# Side-chain swaps in a minibinder against a DUF1643 domain-containing protein

The target was a bacterial DUF1643 domain-containing protein.

Target sequence: MEILPVRQVVRCVPETYGTHRYLLEVRLREEALSGPRLAVILKNPSTASAVKSDPTIGKVEAWARRRNFATLLYVNLFAVRSTRPTPLNDWDYTYAVGPENDFYIREAAAQADTVVVAWGNSNGIDPARYDRRIREVLALLDGYRLQTVGEPTRRGYPRHGLLWNNEPELRDFSYFG

Starting minibinder: MRMSIFIRFSDHVLLSIFVKNGETNIFLGVKEGEETRFFEYKFPASDERRLREAFEDVREILEENRYLLQ

A model of the two together, with the target as the first chain:
Amino acid sequence: MEILPVRQVVRCVPETYGTHRYLLEVRLREEALSGPRLAVILKNPSTASAVKSDPTIGKVEAWARRRNFATLLYVNLFAVRSTRPTPLNDWDYTYAVGPENDFYIREAAAQADTVVVAWGNSNGIDPARYDRRIREVLALLDGYRLQTVGEPTRRGYPRHGLLWNNEPELRDFSYFG
Amino acid sequence: MRMSIFIRFSDHVLLSIFVKNGETNIFLGVKEGEETRFFEYKFPASDERRLREAFEDVREILEENRYLLQ
Repeated sequence: MEILPVRQVVRCVPETYGTHRYLLEVRLREEALSGPRLAVILKNPSTASAVKSDPTIGKVEAWARRRNFATLLYVNLFAVRSTRPTPLNDWDYTYAVGPENDFYIREAAAQADTVVVAWGNSNGIDPARYDRRIREVLALLDGYRLQTVGEPTRRGYPRHGLLWNNEPELRDFSYFG
Repeated sequence: MRMSIFIRFSDHVLLSIFVKNGETNIFLGVKEGEETRFFEYKFPASDERRLREAFEDVREILEENRYLLQ
């Protein structure tokens, strides 16, 4: 007997496709009302429409299903959509972050049972801008237990969700900045 | 059935109310300039007294920040 995995978009903010995506909430099981919730903080959303597949989303969801999470909440350091990181250097900082982003990051953490940081290396984003944003987000999440999947990158950042392979374990997160 | 309410008062003031694991969670975010302040309340879903107290606090915070509500 073959059972197809449940996947339902519960909330996408804003609902209308635009320049930013603050939050994507996905249910992974039919009985998800009381099941464990995972928040994942990535770098920024891609420019792909809701119809087009996203390799990062695929990797994160496969990992979450193996760990029996019922709900995923995706938020980002920067809410502006971009397939490549380098354009984030050219936008105004407040625009790149998005005016509502801090609320959705904190709200996702409050809803979650597990909070994973997964933003990866700067990958061409100006390091001062990138580390500034990371520190802002860590301040937003003061008091929450933050974890990573697998070992940090060689540069000390949490692994990006696209790089979640095999059976990496959750680890407590420490920021070295 | 998931019980949640989300209210966007403005670009600067957002409220989320949800029930998780038998607890009411009230989460208010107020953005002033580049800083966002958060006010959080968490208590058993059956606790009507704490619900009333949390809503009174939220009301006071909204009044103190009326200029952010447009």

Every structure here was predicted, and every binding outcome was computed from those models rather than measured.

## Round 1: K31R

K31R made predicted binding stronger. On the binder's third strand, the lysine had only grazed target P99. Arginine lay against that proline and hydrogen-bonded to its backbone, probably helped by its longer reach and flat, donor-rich tip. Binder R2 lost a salt bridge to target E25, but the variant still became the incumbent, the design to beat.

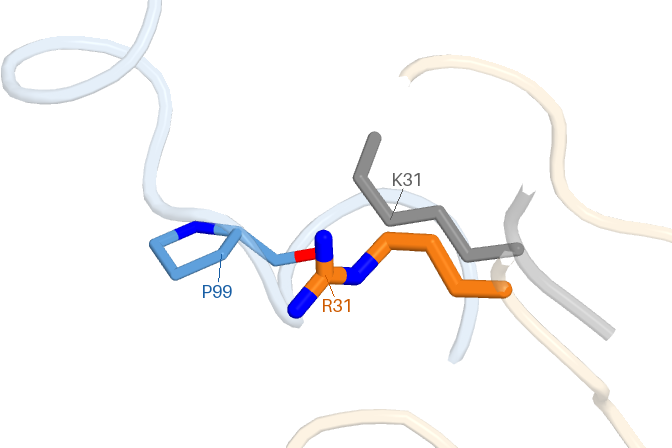
K31R beside target P99, with the old side chain gray, the new one orange and the target blue. The close-ups each come from a single predicted structure, whose polar contacts are dashed; a bond that most other predictions lack is treated as absent in the text.

## Round 2: R2F and F27I

Next to the incumbent, the R2F/F27I variant was predicted to bind the target far better. Binder R2, in a loop, had made only glancing contact with target L33 and R37. Phenylalanine settled against target R37 and Q111, and its backbone hydrogen-bonded to that of L33. Removing a positive charge beside an arginine plausibly allowed the closer approach.

On strand 3, F27I traded packing against target F103, R106 and E107 for light contact with F103, E107 and A110. Binder K20 also gained a salt bridge to target D113. Neither swap was tested alone, so the credit could not be divided. Both were carried forward.

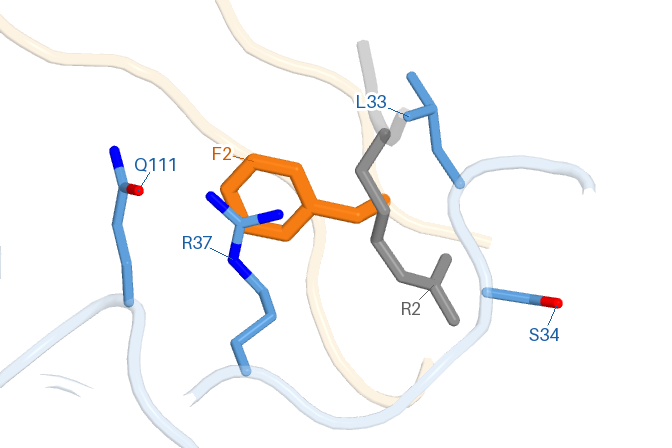
R2F with target L33, S34, R37 and Q111.

## Round 3: E34L

With E34L engineered in, the target was expected to find the binder an essentially unchanged partner. The binder's loop glutamate had hydrogen-bonded to target T94, and leucine rested against the same threonine. One modest contact apparently replaced another, and the incumbent stayed.

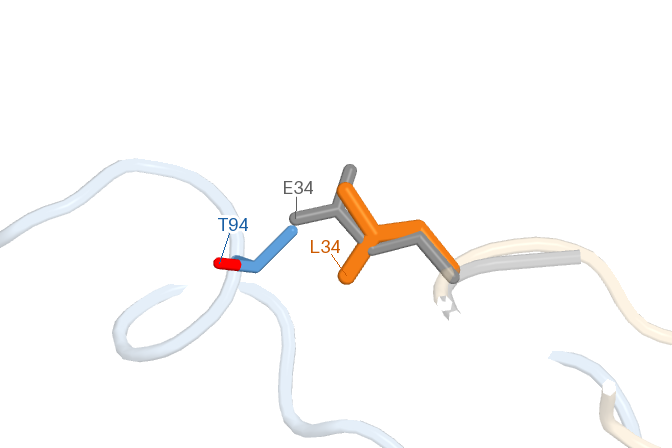
E34L beside target T94.

## Round 4: V58I

Once V58I was introduced, the modelled binder became neither noticeably tighter nor weaker. This position in the binder's helix had no lasting target contact with either side chain, so an extra carbon presumably had little to offer. The swap was not kept.

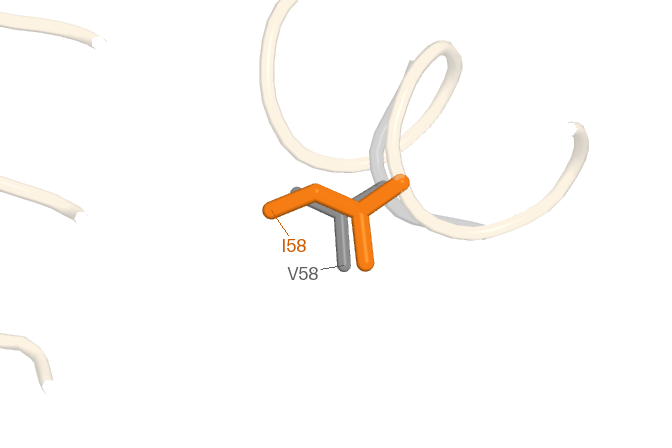
V58I, with no target residue near enough to draw.

## Round 5: E35R

So, E35R versus the incumbent: they were predicted to bind about the same. Although the swap reversed a charge on the binder's fourth strand, neither residue engaged the target consistently, which likely explains the indifference. E35 remained.

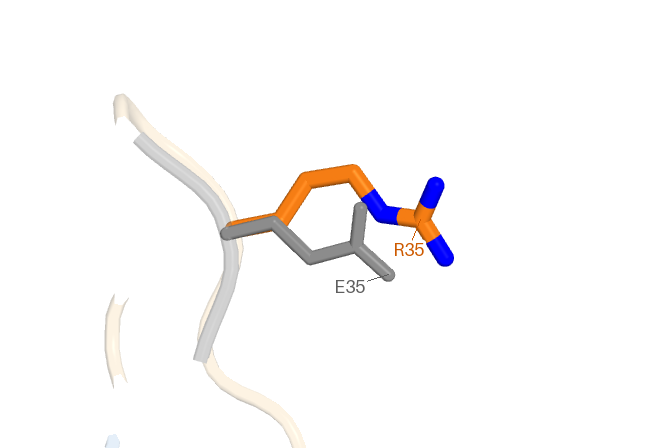
E35R, with no target residue within drawing range.

## Round 6: L14E and G29V

The binder was altered by L14E and G29V, and its predicted grip loosened drastically. Binder L14, on strand 2, had nestled against target F103 and Y104, while G29, on strand 3, just brushed F103. The variant could not be placed reliably on the target, so its contacts were unknown.

A carboxylate may have been costly against those aromatic rings, or valine may have crowded a spot where glycine left room. The pair could not distinguish these explanations, and both swaps were dropped.

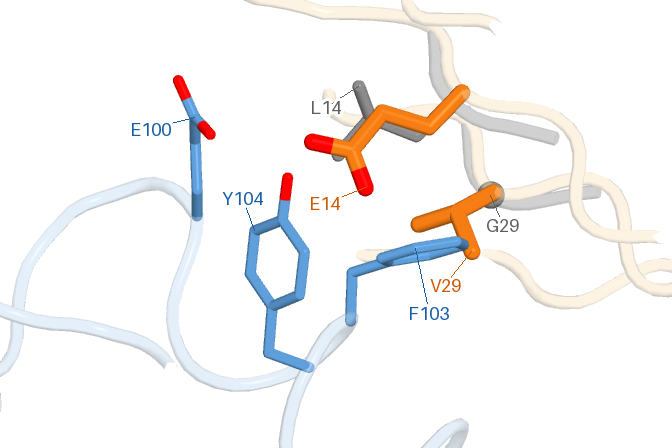
L14E and G29V laid onto the earlier design's pose, with target E100, F103 and Y104.

## Round 7: L15A

L15A made computed binding stronger. Leucine and alanine alike only skimmed target F103, so the contacts did not explain the gain. Since neighbouring strand residues point opposite ways, and binder L14 and S16 faced the target, the swap may have acted through the binder's own packing. It joined the incumbent.

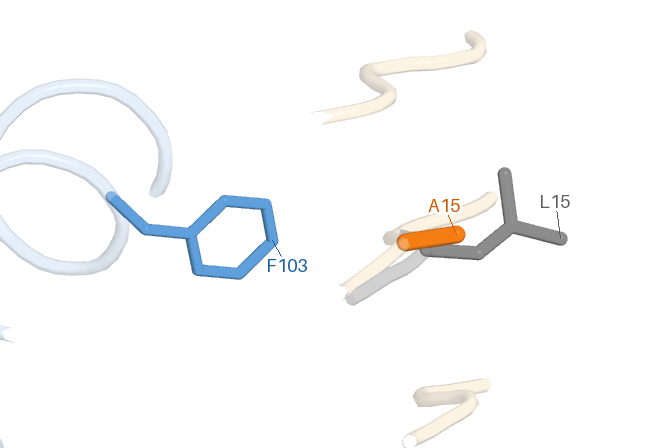
L15A near target F103.

## Round 8: F38N

Compared with the incumbent, the F38N variant bound far worse in the prediction. On strand 4, binder F38 had covered target F103, R106 and L140, whereas asparagine retained only R106. A small amide was probably a poor substitute for a ring on this largely greasy patch.

Binder I27 gained packing against target F103 and E107, while binder K20 lost its hydrogen bond to the backbone of target A112. F38 stayed.

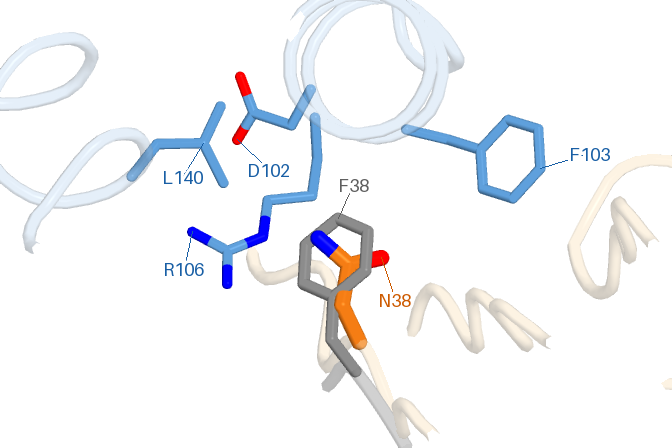
F38N among target D102, F103, R106 and L140.

## Round 9: F18Q

With F18Q built in, the target was predicted to find the binder a looser partner. Binder F18, on strand 2, had lain across target A110 and Q111. Glutamine kept Q111 and hydrogen-bonded to the side chain and backbone of target E107, but gave up A110.

Binder S16 lost its own bond to E107, and binder K20 slipped off Q111. Despite some new packing by binder F6 and I27, the added polar contacts apparently did not repay these losses. The incumbent stood.

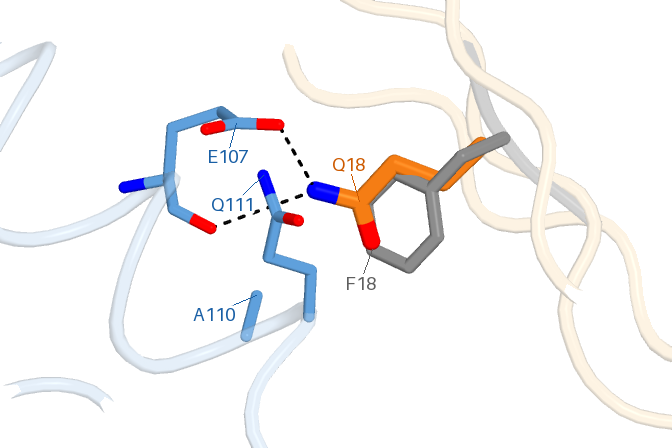
F18Q with target E107, A110 and Q111.

## Round 10: R8E

Once R8E went in, the design became a weaker binder in the model. From strand 1, binder R8 had formed a salt bridge with target E100 and a hydrogen bond with target Y104. Glutamate lost both and put a negative charge near E100, likely turning attraction into repulsion. R8 was retained.

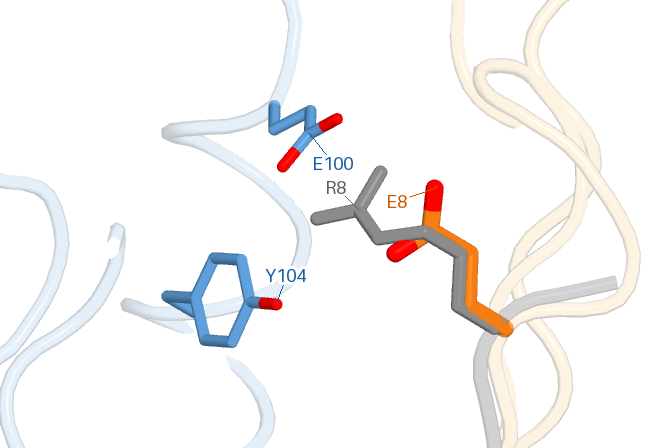
R8E beside target E100 and Y104.

## Round 11: R8N and R31H

So, R8N/R31H versus the incumbent: the variant was predicted to bind far more weakly. Asparagine gave up the links to target E100 and Y104 and found no stable replacement. Histidine still leaned on target P99 but lacked the hydrogen bond to its backbone.

Both shorter side chains probably lacked arginine's reach, though their shares of the damage were unresolved. A salt bridge from binder E34 to target R132 appeared without rescuing the variant, and neither swap was kept.

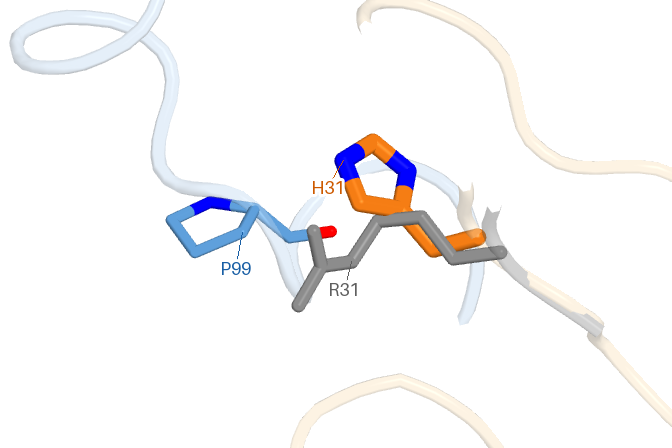
R31H beside target P99.

## Round 12: M1R and S16T

The binder was changed by M1R and S16T, which loosened its computed grip. At the binder's N-terminus, arginine pressed against target L33, which methionine had hardly reached. On strand 2, threonine sat against target F103 and E107 but lacked serine's hydrogen bond to E107.

The extra methyl may have turned the hydroxyl away, although M1R could also have been responsible. Both were discarded.

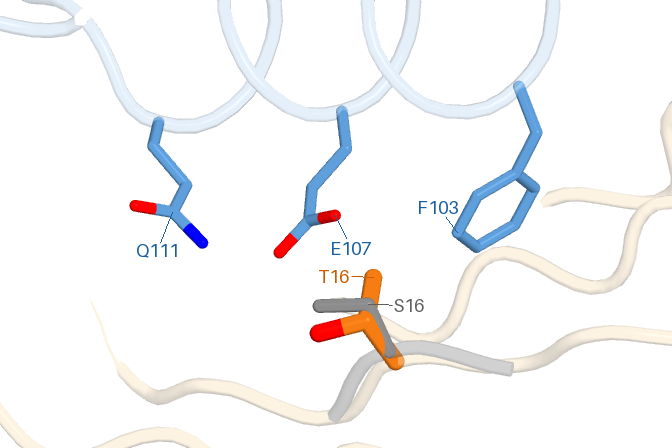
S16T with target F103, E107 and Q111.

## Round 13: F6E

F6E made predicted binding little different. Binder F6, on strand 1, had rested on target F103 and Y104. Glutamate left F103, stayed against Y104, hydrogen-bonded to it and formed a salt bridge with target R11.

Elsewhere, binder M1 gained contact with target E31, while binder F2 and K20 lost their hydrogen bonds to the target backbone. Gains and losses seemingly cancelled, and F6 stayed.

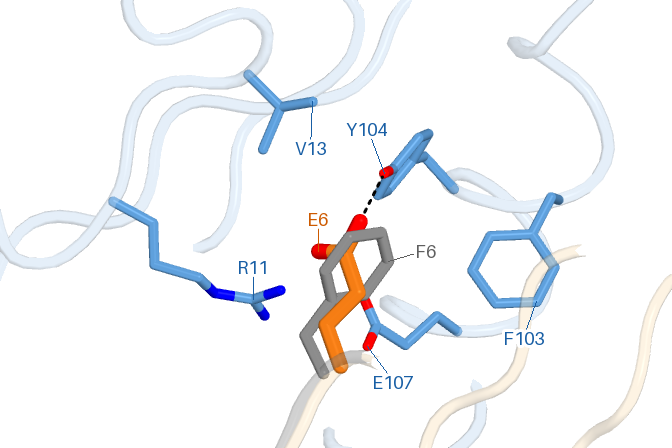
F6E among target R11, V13, F103, Y104 and E107.

## Round 14: F38Y

Beside the incumbent, the F38Y variant was predicted to bind far worse. Tyrosine preserved the packing against target F103, R106 and L140 and added hydrogen bonds to the backbone of target D102 and F103, so the contacts alone did not explain the drop.

Burying the hydroxyl may have cost more than those bonds returned. Together with F38N, this suggested a site that favored a wholly nonpolar side chain. The swap was dropped.

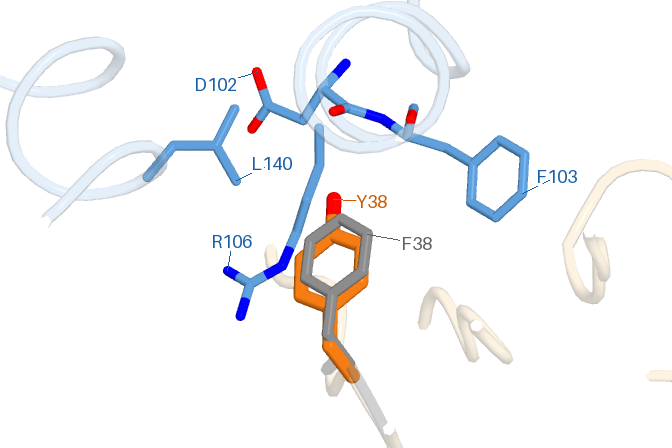
F38Y among target D102, F103, R106 and L140.

## Round 15: F18R

With F18R engineered in, the target was expected to find the binder a much looser partner. Arginine formed a salt bridge with target E107 and stayed against Q111 but, like glutamine, abandoned A110. Binder K20 lost its hold on target Q111 and A112, and binder F2 lost its backbone bond to target L33.

The phenyl ring's fit over the small alanine probably mattered more than an added charge pair. The incumbent was unchanged.

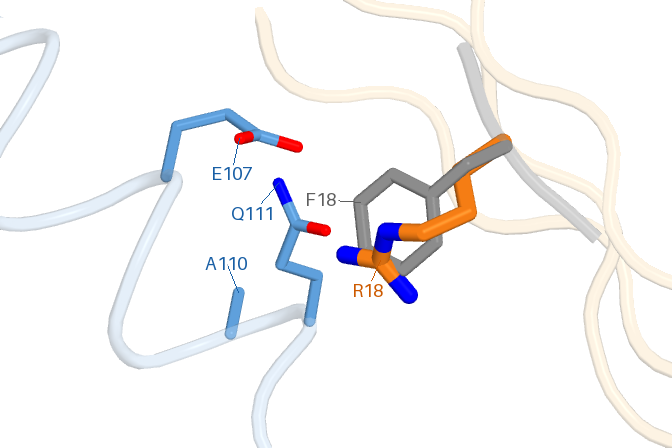
F18R with target E107, A110 and Q111.

## What this target wants from a binder

The best design overall came from round 7. It carried R2F, L15A, F27I and K31R and was predicted to bind far better than the start.

Final sequence: MFMSIFIRFSDHVLASIFVKNGETNIILGVREGEETRFFEYKFPASDERRLREAFEDVREILEENRYLLQ

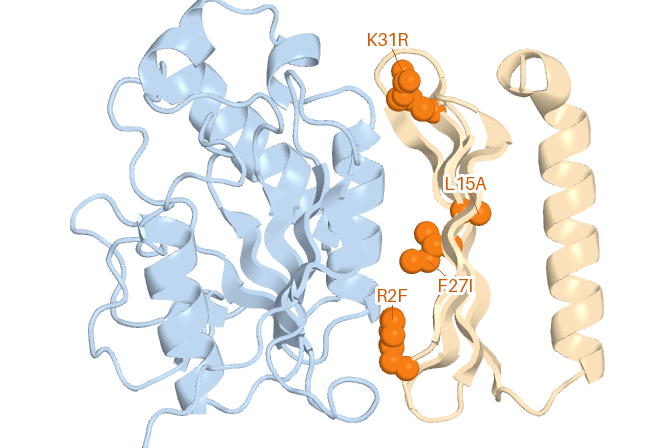
The final complex, with the target pale blue, the binder pale orange and side chains that differ from the start as orange spheres.

The predictions favored binder strands laid against the target helix running from E100 to Q111. Nonpolar side chains carried the middle: binder F38 on target F103, R106 and L140, binder F18 on target A110 and Q111, and binder L14 on target F103 and Y104. Alanine was preferred to leucine at binder position 15, and F2 and I27 were favored as a pair.

Around that patch, the models favored binder R8 for target E100 and Y104, and binder R31 for the backbone of target P99. Binder S16, K20 and E40 supplied polar links to target E107, D113 and R106, respectively. The swaps tried at binder positions 6, 34, 35 and 58 made little predicted difference.

The predictions argued against the binder pairs L14E/G29V, R8N/R31H and M1R/S16T, and against an acid at position 8. They also disfavored polar replacements for binder F18 or F38, even those that added hydrogen bonds or a salt bridge.